Mutating a nanobody against an Mrr domain protein

The target is a restriction endonuclease type IV Mrr domain-containing protein: MRNSSESKEHAELINMMVRHFIGQGARNVRADISGVTTPDVIHGTKQDHVPDLTVDKNGTRIILEAETSSTISDSHTASQWSLFSDAAQKAGGEFHVVVPKGYRGEAQQRATALAIKVHTIWTLS

The starting nanobody, numbered sequentially along its chain, is: QVQLQESGGGLVQPGGSLRLSCAASGSPVSIMDMGWYRQPPGKQREWVATILSSGTTNYADSVKGRFAISRDNAKNTVYLQMNDLKPEDTAVYYCNAVRGTDFSWGQGTQVTVSS

Computed backbone of the complex, before any changes:
């Protein structure tokens, strides 16, 4: 669960990725932010999740999650990443994550610990 | 580390023109995806234009036909030519660069369109 400061950070990361993909010419952008169509639910055997962002780029479906500095190691994140990585692979697509400046290494370590594929980890320099 | 510095903002009358510059250091603009964003007063930052490393350009609908993004690799600088300016174009304009999977932002330059 995110407090209001983390909710703002989370939303800003989603917005950054939405604007980036639009600028890249991607299509069917859906995101958990105001003014954008919400992504479809992805059903799991244990729990359903709604991704932060889905997009089609060059014929490839991308499912993307934004994490704050405090959420990368949460059990909720483990459930989300495992589900979304599996869903992306089954669809011939990609699972991406965006994290704040300085947290790329932590995100890579979490993906390794969960034994899942994250195609791309985005961050700020 | 990529660093970006915007310039060229100012006060202009409706119908006027401005050219914004974004000087980059730390990486050639030719290998990065570069963009302009703006934050109108009291609103969220919004995308304006992108020039990809390939040279492909994309524009928000609200600025198509009026704004043009370009780059000068020798000067390591990206430009936003803004024509037929309207009061709703009033905003702080930010330059952005994406190198690989890393985002960098400039400090912003103010554009005010007022009679």
């Amino acid at each position: 669960m995110r407090n209001s400061s983390e909710s703002k950070e989370h939303a800003e990361l989603i917005n950054m990725m939405v604007r980036h993909f639009i600028g890249q010419g991607a299509r069917n952008v859906r995101a958990d932010i105001s003014g954008v169509t919400t992504p479809d639910v992805i059903h799991g055997t244990k729990q359903d999740h709604v991704p932060d962002l889905t997009v089609d780029k060059n014929g490839t479906r991308i499912i993307l999650e934004a994490e704050t500095s405090s959420t990368i190691s949460d059990s909720h994140t483990a459930s989300q990443w495992s589900l979304f990585s599996d869903a992306a692979q089954k669809a011939g697509g990609e699972f991406h994550v965006v994290v704040p400046k300085g947290y790329r290494g932590e995100a890579q370590q979490r993906a390794t610990a969960l034994a899942i594929k994250v195609h791309t980890i985005w961050t700020l320099s | 580390q990529v660093q970006l510095q915007e310039s060229g903002g100012g006060l202009v009358q409706p119908g006027g023109s401005l050219r914004l510059s974004c000087a980059a250091s730390g990486s050639p603009v030719s290998i990065m995806d570069m963009g302009w964003y703006r934050q109108p007063p009291g609103k969220q930052r919004e995308w304006v234009a992108t020039i990809l490393s390939s040279g492909t350009t994309n524009y928000a609908d609200s600025v198509k036909g009026r704004f043009a993004i370009s780059r000068d690799n020798a000067k390591n600088t990206v430009y936003l030519q803004m024509n037929d300016l309207k009061p709703e174009d009033t905003a702080v304009y930010y330059c952005n660069a994406v190198r690989g999977t890393d985002f960098s932002w400039g400090q912003g330059t103010q554009v005010t369109v007022s009679s």

All structures and binding outcomes here are model predictions, not measurements.

Step 1 is Thr101Gly, in the nanobody's CDR3 loop. The threonine rests against the target's Thr120 and Trp122 and hydrogen bonds to Arg104 and the backbones of Ile121 and Thr123. The predicted effect is positive, and this becomes the best design so far. Glycine keeps only the backbone bond to Thr123. The binder also loses contacts with the target's Ser125, but its Val98 now reaches Trp122, Tyr37 reaches Met16, and Asp102 bonds to Thr123. Removing the side chain may let the loop settle more comfortably along the target's strand.

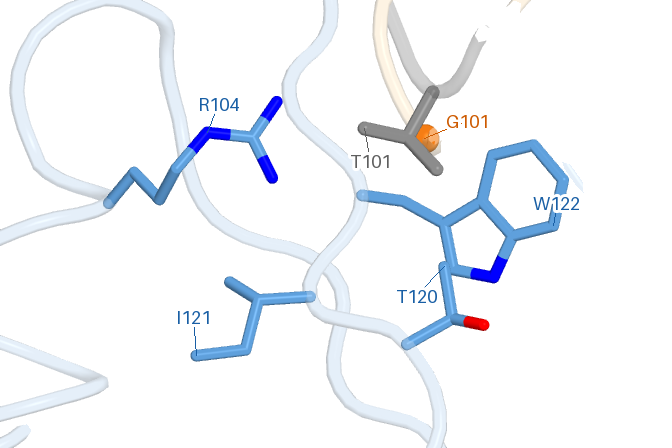
Thr101Gly, with the old side chain in gray, the new residue in orange, and the target's Arg104, Thr120, Ile121 and Trp122 in blue. The close-ups each come from a single predicted structure, whose polar contacts are dashed; the discussion ignores those that don't recur across predictions.

Step 2 makes Asn58Gln in CDR2, where the asparagine hydrogen bonds to the backbone of the target's Gly23. This variant is expected to be a much weaker binder. Glutamine still touches Gly23 but loses the bond, and the binder's Tyr37 comes away from Arg19. The same amide, one carbon farther out, probably overshoots its partner.

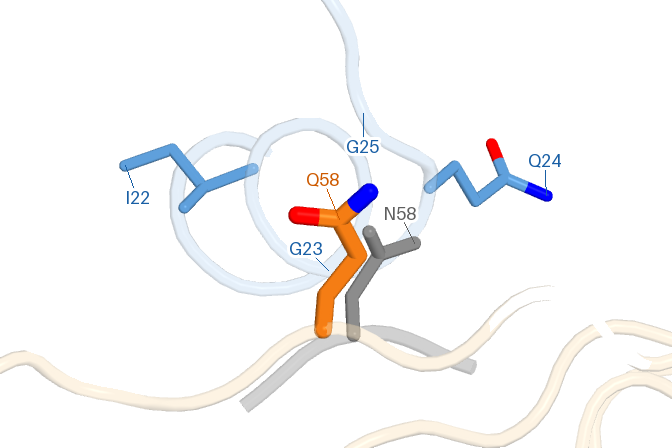
Asn58Gln beside target residues Ile22, Gly23, Gln24 and Gly25.

Step 3 is Phe103Leu in CDR3. The ring nestles among the target's Met16, Met17, His20, Trp122 and Leu124, while its backbone pairs with Thr123. The mutation is predicted to destabilize the complex severely, and the model cannot place the binder reliably. Leucine is hydrophobic too, but likely lacks the broad, flat surface needed to span this pocket between helix and strand.

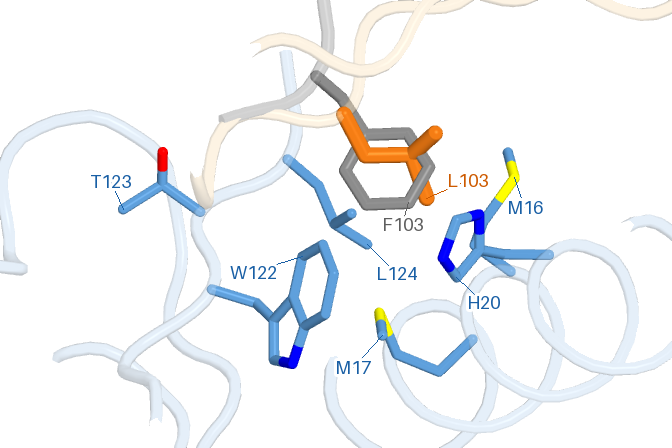
Phe103Leu among the target's Met16, Met17, His20, Trp122 and Leu124.

In step 4, Val98Tyr replaces a CDR3 valine that lies against the target's His20 and Trp122. The predicted effect is strongly negative, with no trustworthy binding geometry. The space beside those two rings may suit a compact side chain and be too tight for another ring.

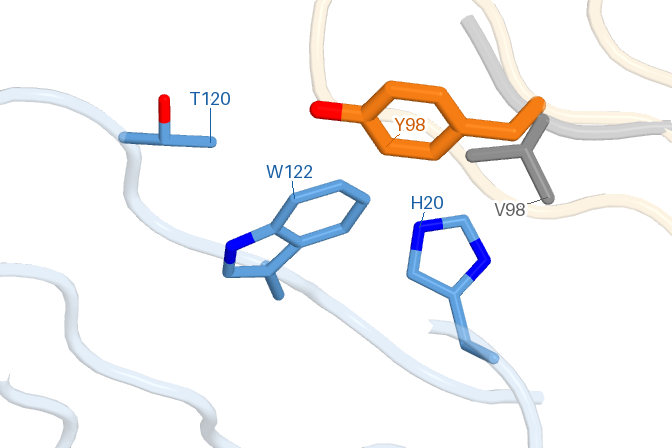
Val98Tyr, laid onto the earlier design's pose, near the target's His20, Thr120 and Trp122.

Step 5 puts Val98Asp at the same spot by His20 and Trp122. A much weaker binder is expected, and its position on the target is uncertain. Aspartate is close to valine in size, so the likely cost is placing a charge where a nonpolar contact used to be.

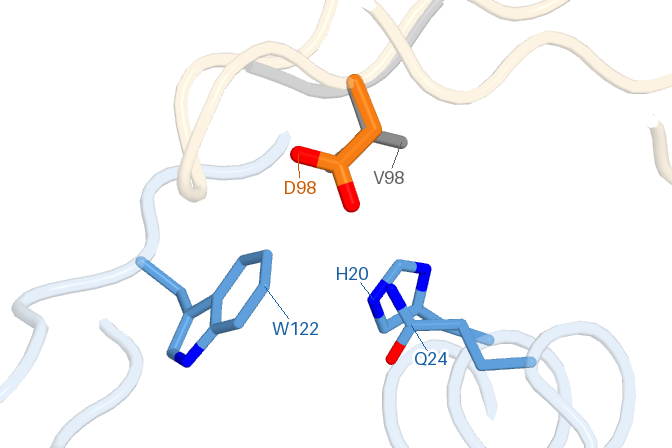
Val98Asp, overlaid on the earlier pose, with target residues His20, Gln24 and Trp122.

Step 6 combines Val98Asp with Asp102Ala. Besides the valine's ring contacts, this involves a CDR3 aspartate that forms a salt bridge with the target's Arg104 and a hydrogen bond to Thr123. The pair is predicted to destabilize the complex greatly, leaving no dependable arrangement. Val98Asp does that on its own, so we learn little about position 102.

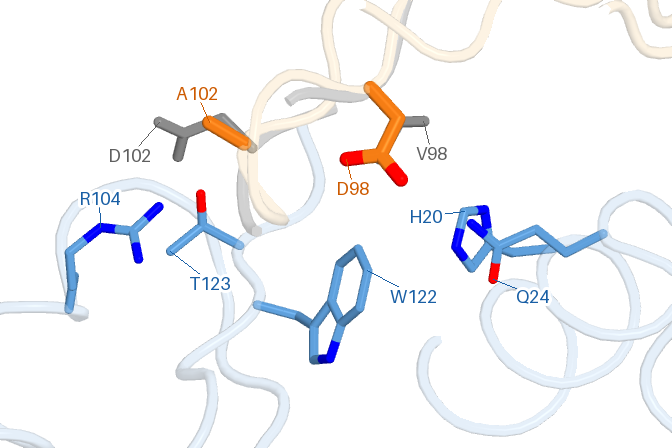
Val98Asp and Asp102Ala on the earlier pose, with the target's His20, Arg104, Trp122 and Thr123.

Step 7 is Gly101Leu, at the glycine whose backbone bonds to the target's Thr123. Here the predicted effect is sharply negative, and the binder finds no convincing placement. Since glycine also outperforms threonine, bulk at this position probably hinders the loop's approach to the strand.

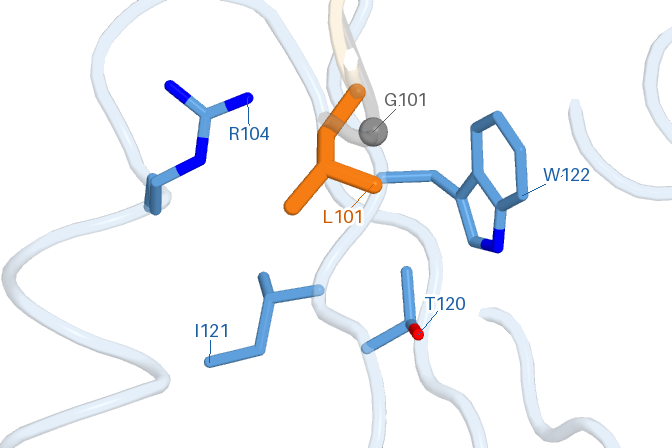
Gly101Leu next to the target's Arg104, Thr120, Ile121 and Trp122.

Step 8 pairs Asp33Gly in CDR1 with Asn58Asp. The original residues hydrogen bond to the target's Gln24 and the backbone of Gly23, respectively. The result is expected to be a far weaker binder, with an unresolved binding mode. Glycine has no side chain to offer Gln24, and aspartate cannot donate a hydrogen bond as asparagine does. Either loss could be responsible.

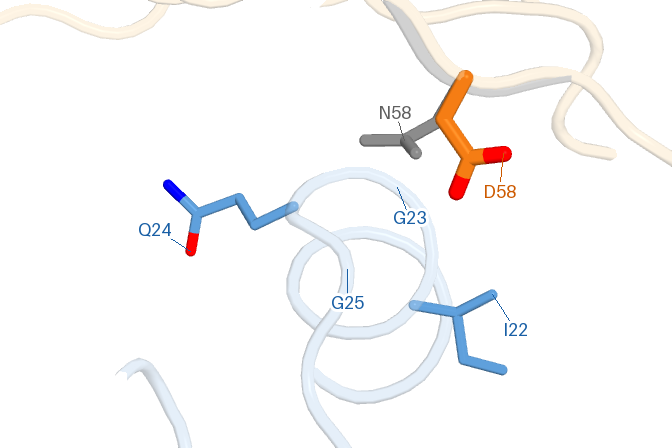
Asn58Asp, laid onto the earlier pose, beside target residues Ile22 through Gly25.

Step 9 is Phe103Trp, back in the pocket lined by the target's Met16, Met17, His20, Trp122 and Leu124. Heavy destabilization of the complex is predicted, and the docking becomes unreliable. With both leucine and tryptophan faring badly, the pocket seems to select for phenylalanine's particular size and shape.

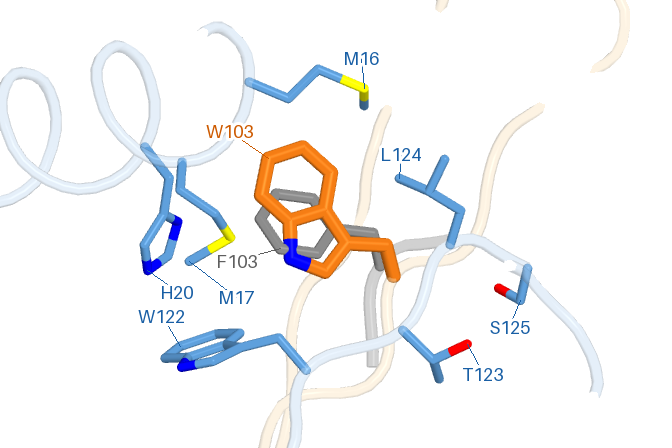
Phe103Trp with the target's Met16, Met17, His20, Trp122 and Leu124.

In step 10, Thr50Asp changes a CDR2 residue that sits against the target's Gly23. The predicted effect is very negative, and no clear placement emerges. Glycine leaves the helix backbone exposed to close approach, and a carboxylate pressed there would plausibly lose water without gaining a partner.

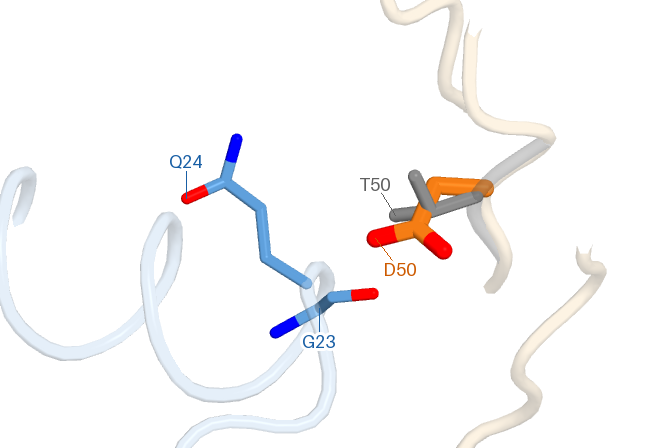
Thr50Asp, overlaid on the earlier pose, near the target's Gly23 and Gln24.

Step 11 brings together Asn58Pro and Gly101Tyr, at residues that bond to the backbones of the target's Gly23 and Thr123. This design is expected to be a much weaker binder, and the model is unsure where it sits. Proline cannot supply asparagine's hydrogen bond and tyrosine adds bulk at 101, though their effects cannot be separated.

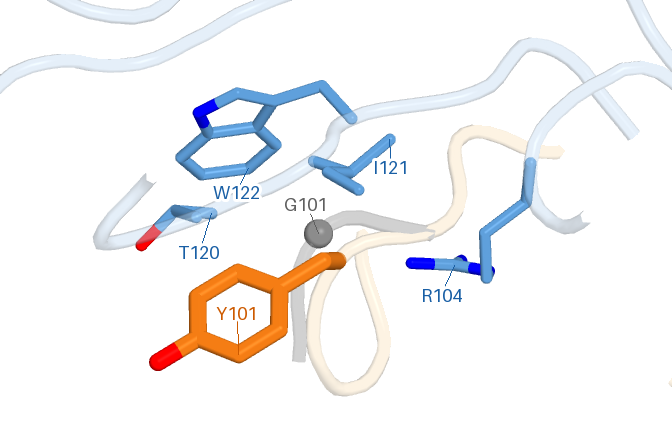
Gly101Tyr near target residues Arg104, Thr120, Ile121 and Trp122.

Step 12 is Asp33Asn, which exchanges the carboxylate bonded to the target's Gln24 for an amide. It is predicted to destabilize the complex substantially. The asparagine only grazes Gln24, and the hydrogen bond is gone. The two side chains are nearly the same shape, which suggests that aspartate's strength as a charged acceptor matters.

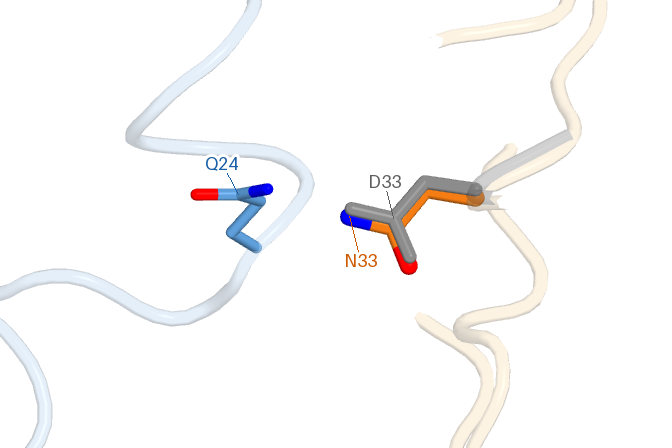
Asp33Asn facing the target's Gln24.

Step 13 makes Leu52Thr in CDR2, where leucine leans on the target's Gln24. The predicted effect is neutral, and the mutation is not kept. Threonine maintains the contact, and the binder's Asp33 fits a little closer to Gln24. This position apparently does not require a large hydrophobic group.

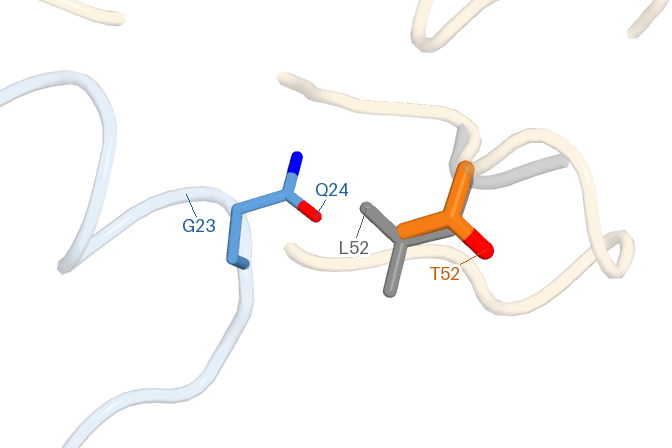
Leu52Thr beside the target's Gly23 and Gln24.

Step 14 combines Thr50Trp, opposite the target's Gly23, with Val98Ala, opposite His20 and Trp122. The predicted effect is strongly negative, without a credible bound structure. Tryptophan may crowd the helix while alanine leaves a gap by the rings, but neither is tested alone.

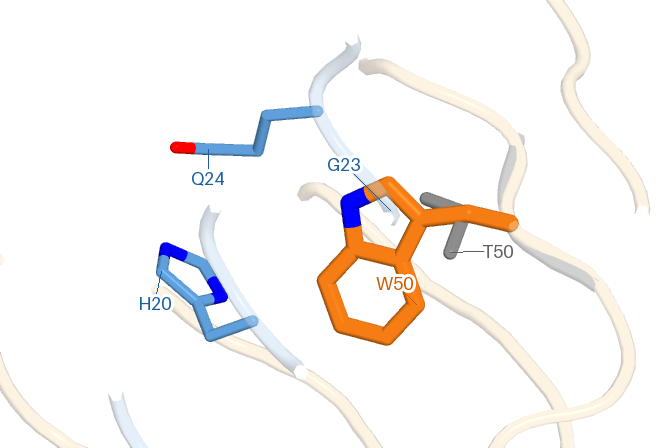
Thr50Trp on the earlier pose, with target residues His20, Gly23 and Gln24.

Step 15 is Asp102Ser with Phe103Asn, replacing both the salt bridge to the target's Arg104 and the ring in the hydrophobic pocket. A far weaker binder is expected, and its placement is doubtful. Given the other mutations at 103, a small polar residue in the pocket is the likelier culprit, although serine may contribute.

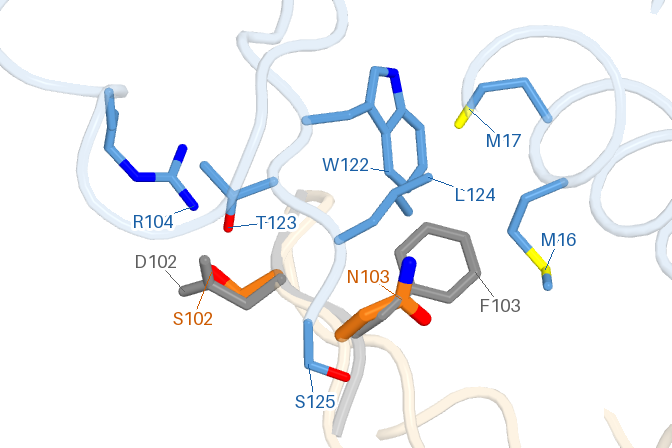
Phe103Asn and Asp102Ser, laid onto the earlier pose, with the target's Met16, Met17, Arg104 and Trp122 through Ser125.

Step 16 is Gly100Lys, at a CDR3 residue that just brushes the target's Arg104. The mutation is predicted to stabilize the complex, and it joins Thr101Gly in the best design so far. Lysine itself hardly touches Arg104 either. The binder's Asp102, Phe103 and Ser104 regain their contacts with the target's Ser125, while Asp102 lets go of Thr123, and Tyr37 and Trp105 leave Met16. No direct contact explains the gain, but replacing a flexible glycine may steady the loop.

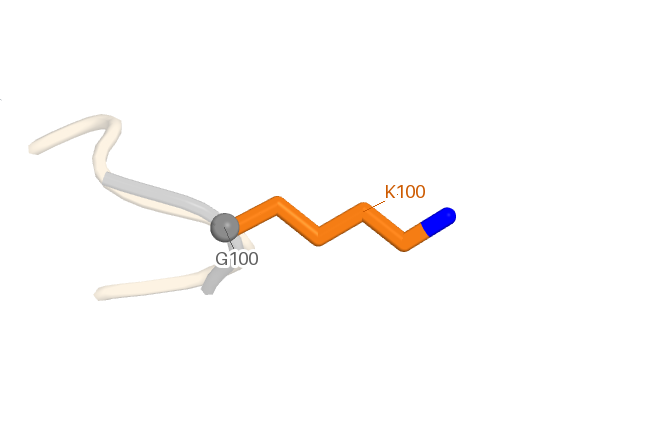
Gly100Lys, with no target residue close enough to be drawn.

Step 17 pairs Gly101Tyr, on the backbone bonded to the target's Thr123, with Phe103Met in the pocket. The predicted effect is negative and large. Tyrosine lies against Thr120 and Trp122, and the backbone pairing survives. Methionine, however, touches His20 and Leu124 while missing Met16, Met17 and Trp122, and the binder's Leu52 loses Gln24. An underfilled pocket and bulk at 101 could both be at fault.

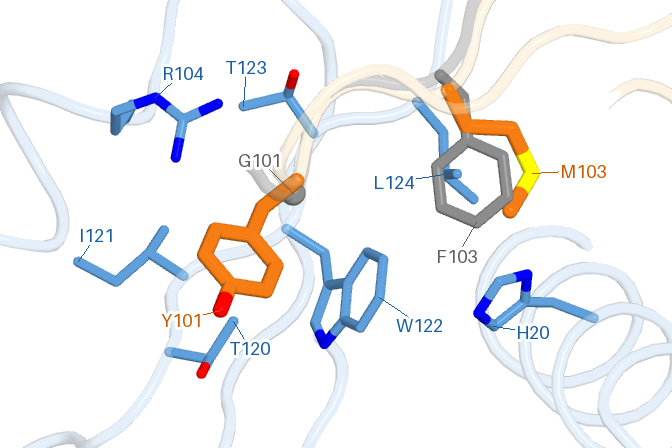
Phe103Met and Gly101Tyr with the target's His20, Arg104 and Thr120 through Leu124.

Step 18 makes Asp102Ile and Ser104Ala in CDR3. The aspartate forms the salt bridge with the target's Arg104 and touches Ser125, and the binder's Ser104 hydrogen bonds to Ser125. This variant is expected to be a stronger binder, so both mutations enter the best design so far. Isoleucine lies against Arg104 and Ser125, alanine makes only slight contact with Ser125, and the backbone of the binder's Lys100 gains a hydrogen bond to Arg104. Exposed polar bonds compete with water, so covering arginine's nonpolar stem may be worth more than pairing with its charge. Neither mutation can be credited alone.

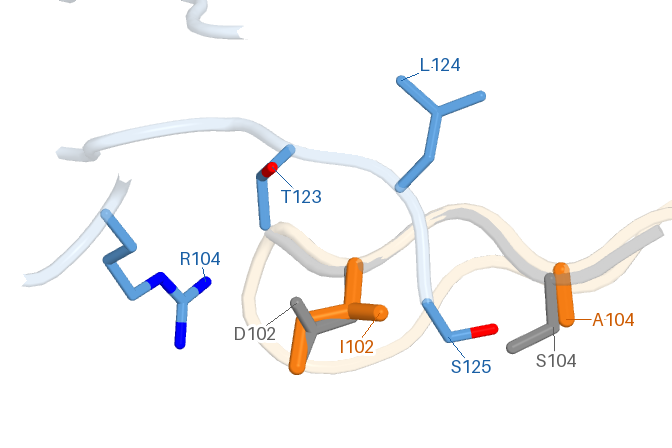
Asp102Ile and Ser104Ala near the target's Arg104, Thr123, Leu124 and Ser125.

Step 19 is Thr50Leu with Val98Met, at the contacts with the target's Gly23 and with His20 and Trp122. Together they are predicted to destabilize the complex severely, and no reliable structure results. Both side chains are longer than the ones they replace, and either may overfill a snug space.

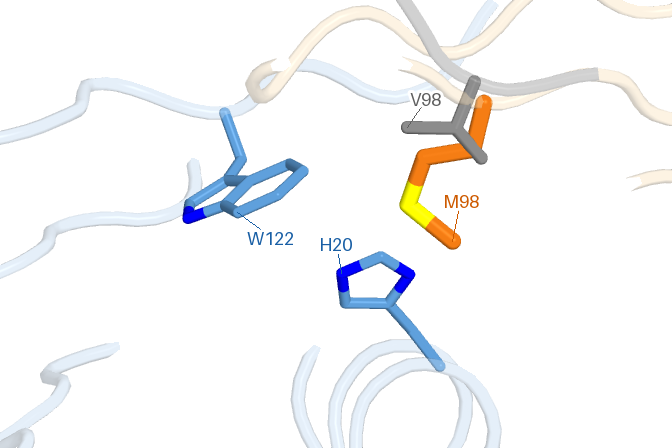
Val98Met next to the target's His20 and Trp122.

The best design overall comes from step 18 and carries Gly100Lys, Thr101Gly, Asp102Ile and Ser104Ala, all in CDR3. It is expected to be a much stronger binder than the starting nanobody, and its interface is modelled with confidence.

Its sequence is: QVQLQESGGGLVQPGGSLRLSCAASGSPVSIMDMGWYRQPPGKQREWVATILSSGTTNYADSVKGRFAISRDNAKNTVYLQMNDLKPEDTAVYYCNAVRKGIFAWGQGTQVTVSS

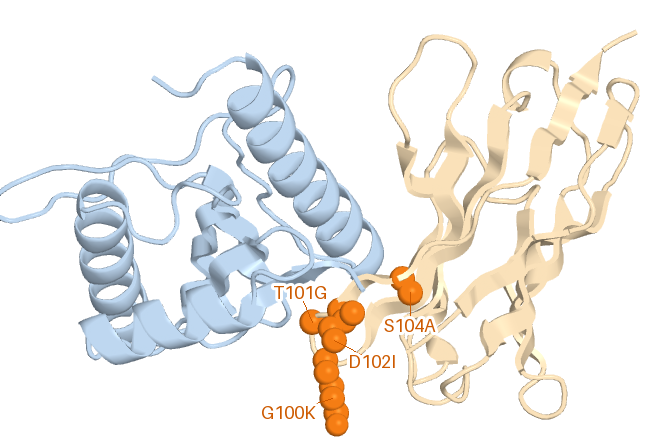
The final complex, with the target in pale blue, the binder in pale orange, and side chains that differ from the start as orange spheres.

The predictions favor a binder that lays CDR3 along the target's C-terminal end, pairing its backbone with Thr123 and Ser125. Phenylalanine at 103 fills the pocket of Met16, Met17, His20, Trp122 and Leu124, and a compact, nonpolar valine at 98 fits against His20 and Trp122. Glycine is preferred at 101 and lysine over glycine at 100. Isoleucine at 102 with alanine at 104 is favored over the original polar pair, so the salt bridge to the target's Arg104 appears dispensable.

Along the target's helix, the predictions favor aspartate at 33 to bond with Gln24, asparagine at 58 to bond with the Gly23 backbone, and a small, uncharged threonine at 50. The framework's Tyr37 and Trp47 cover Arg19, Ile22 and Gly23, though neither is varied, and position 52 accepts leucine or threonine. The changes to avoid are resizing the ring at 103, adding bulk at 98 or 101, placing a negative charge at 50 or 98, and making even conservative swaps at 33 or 58.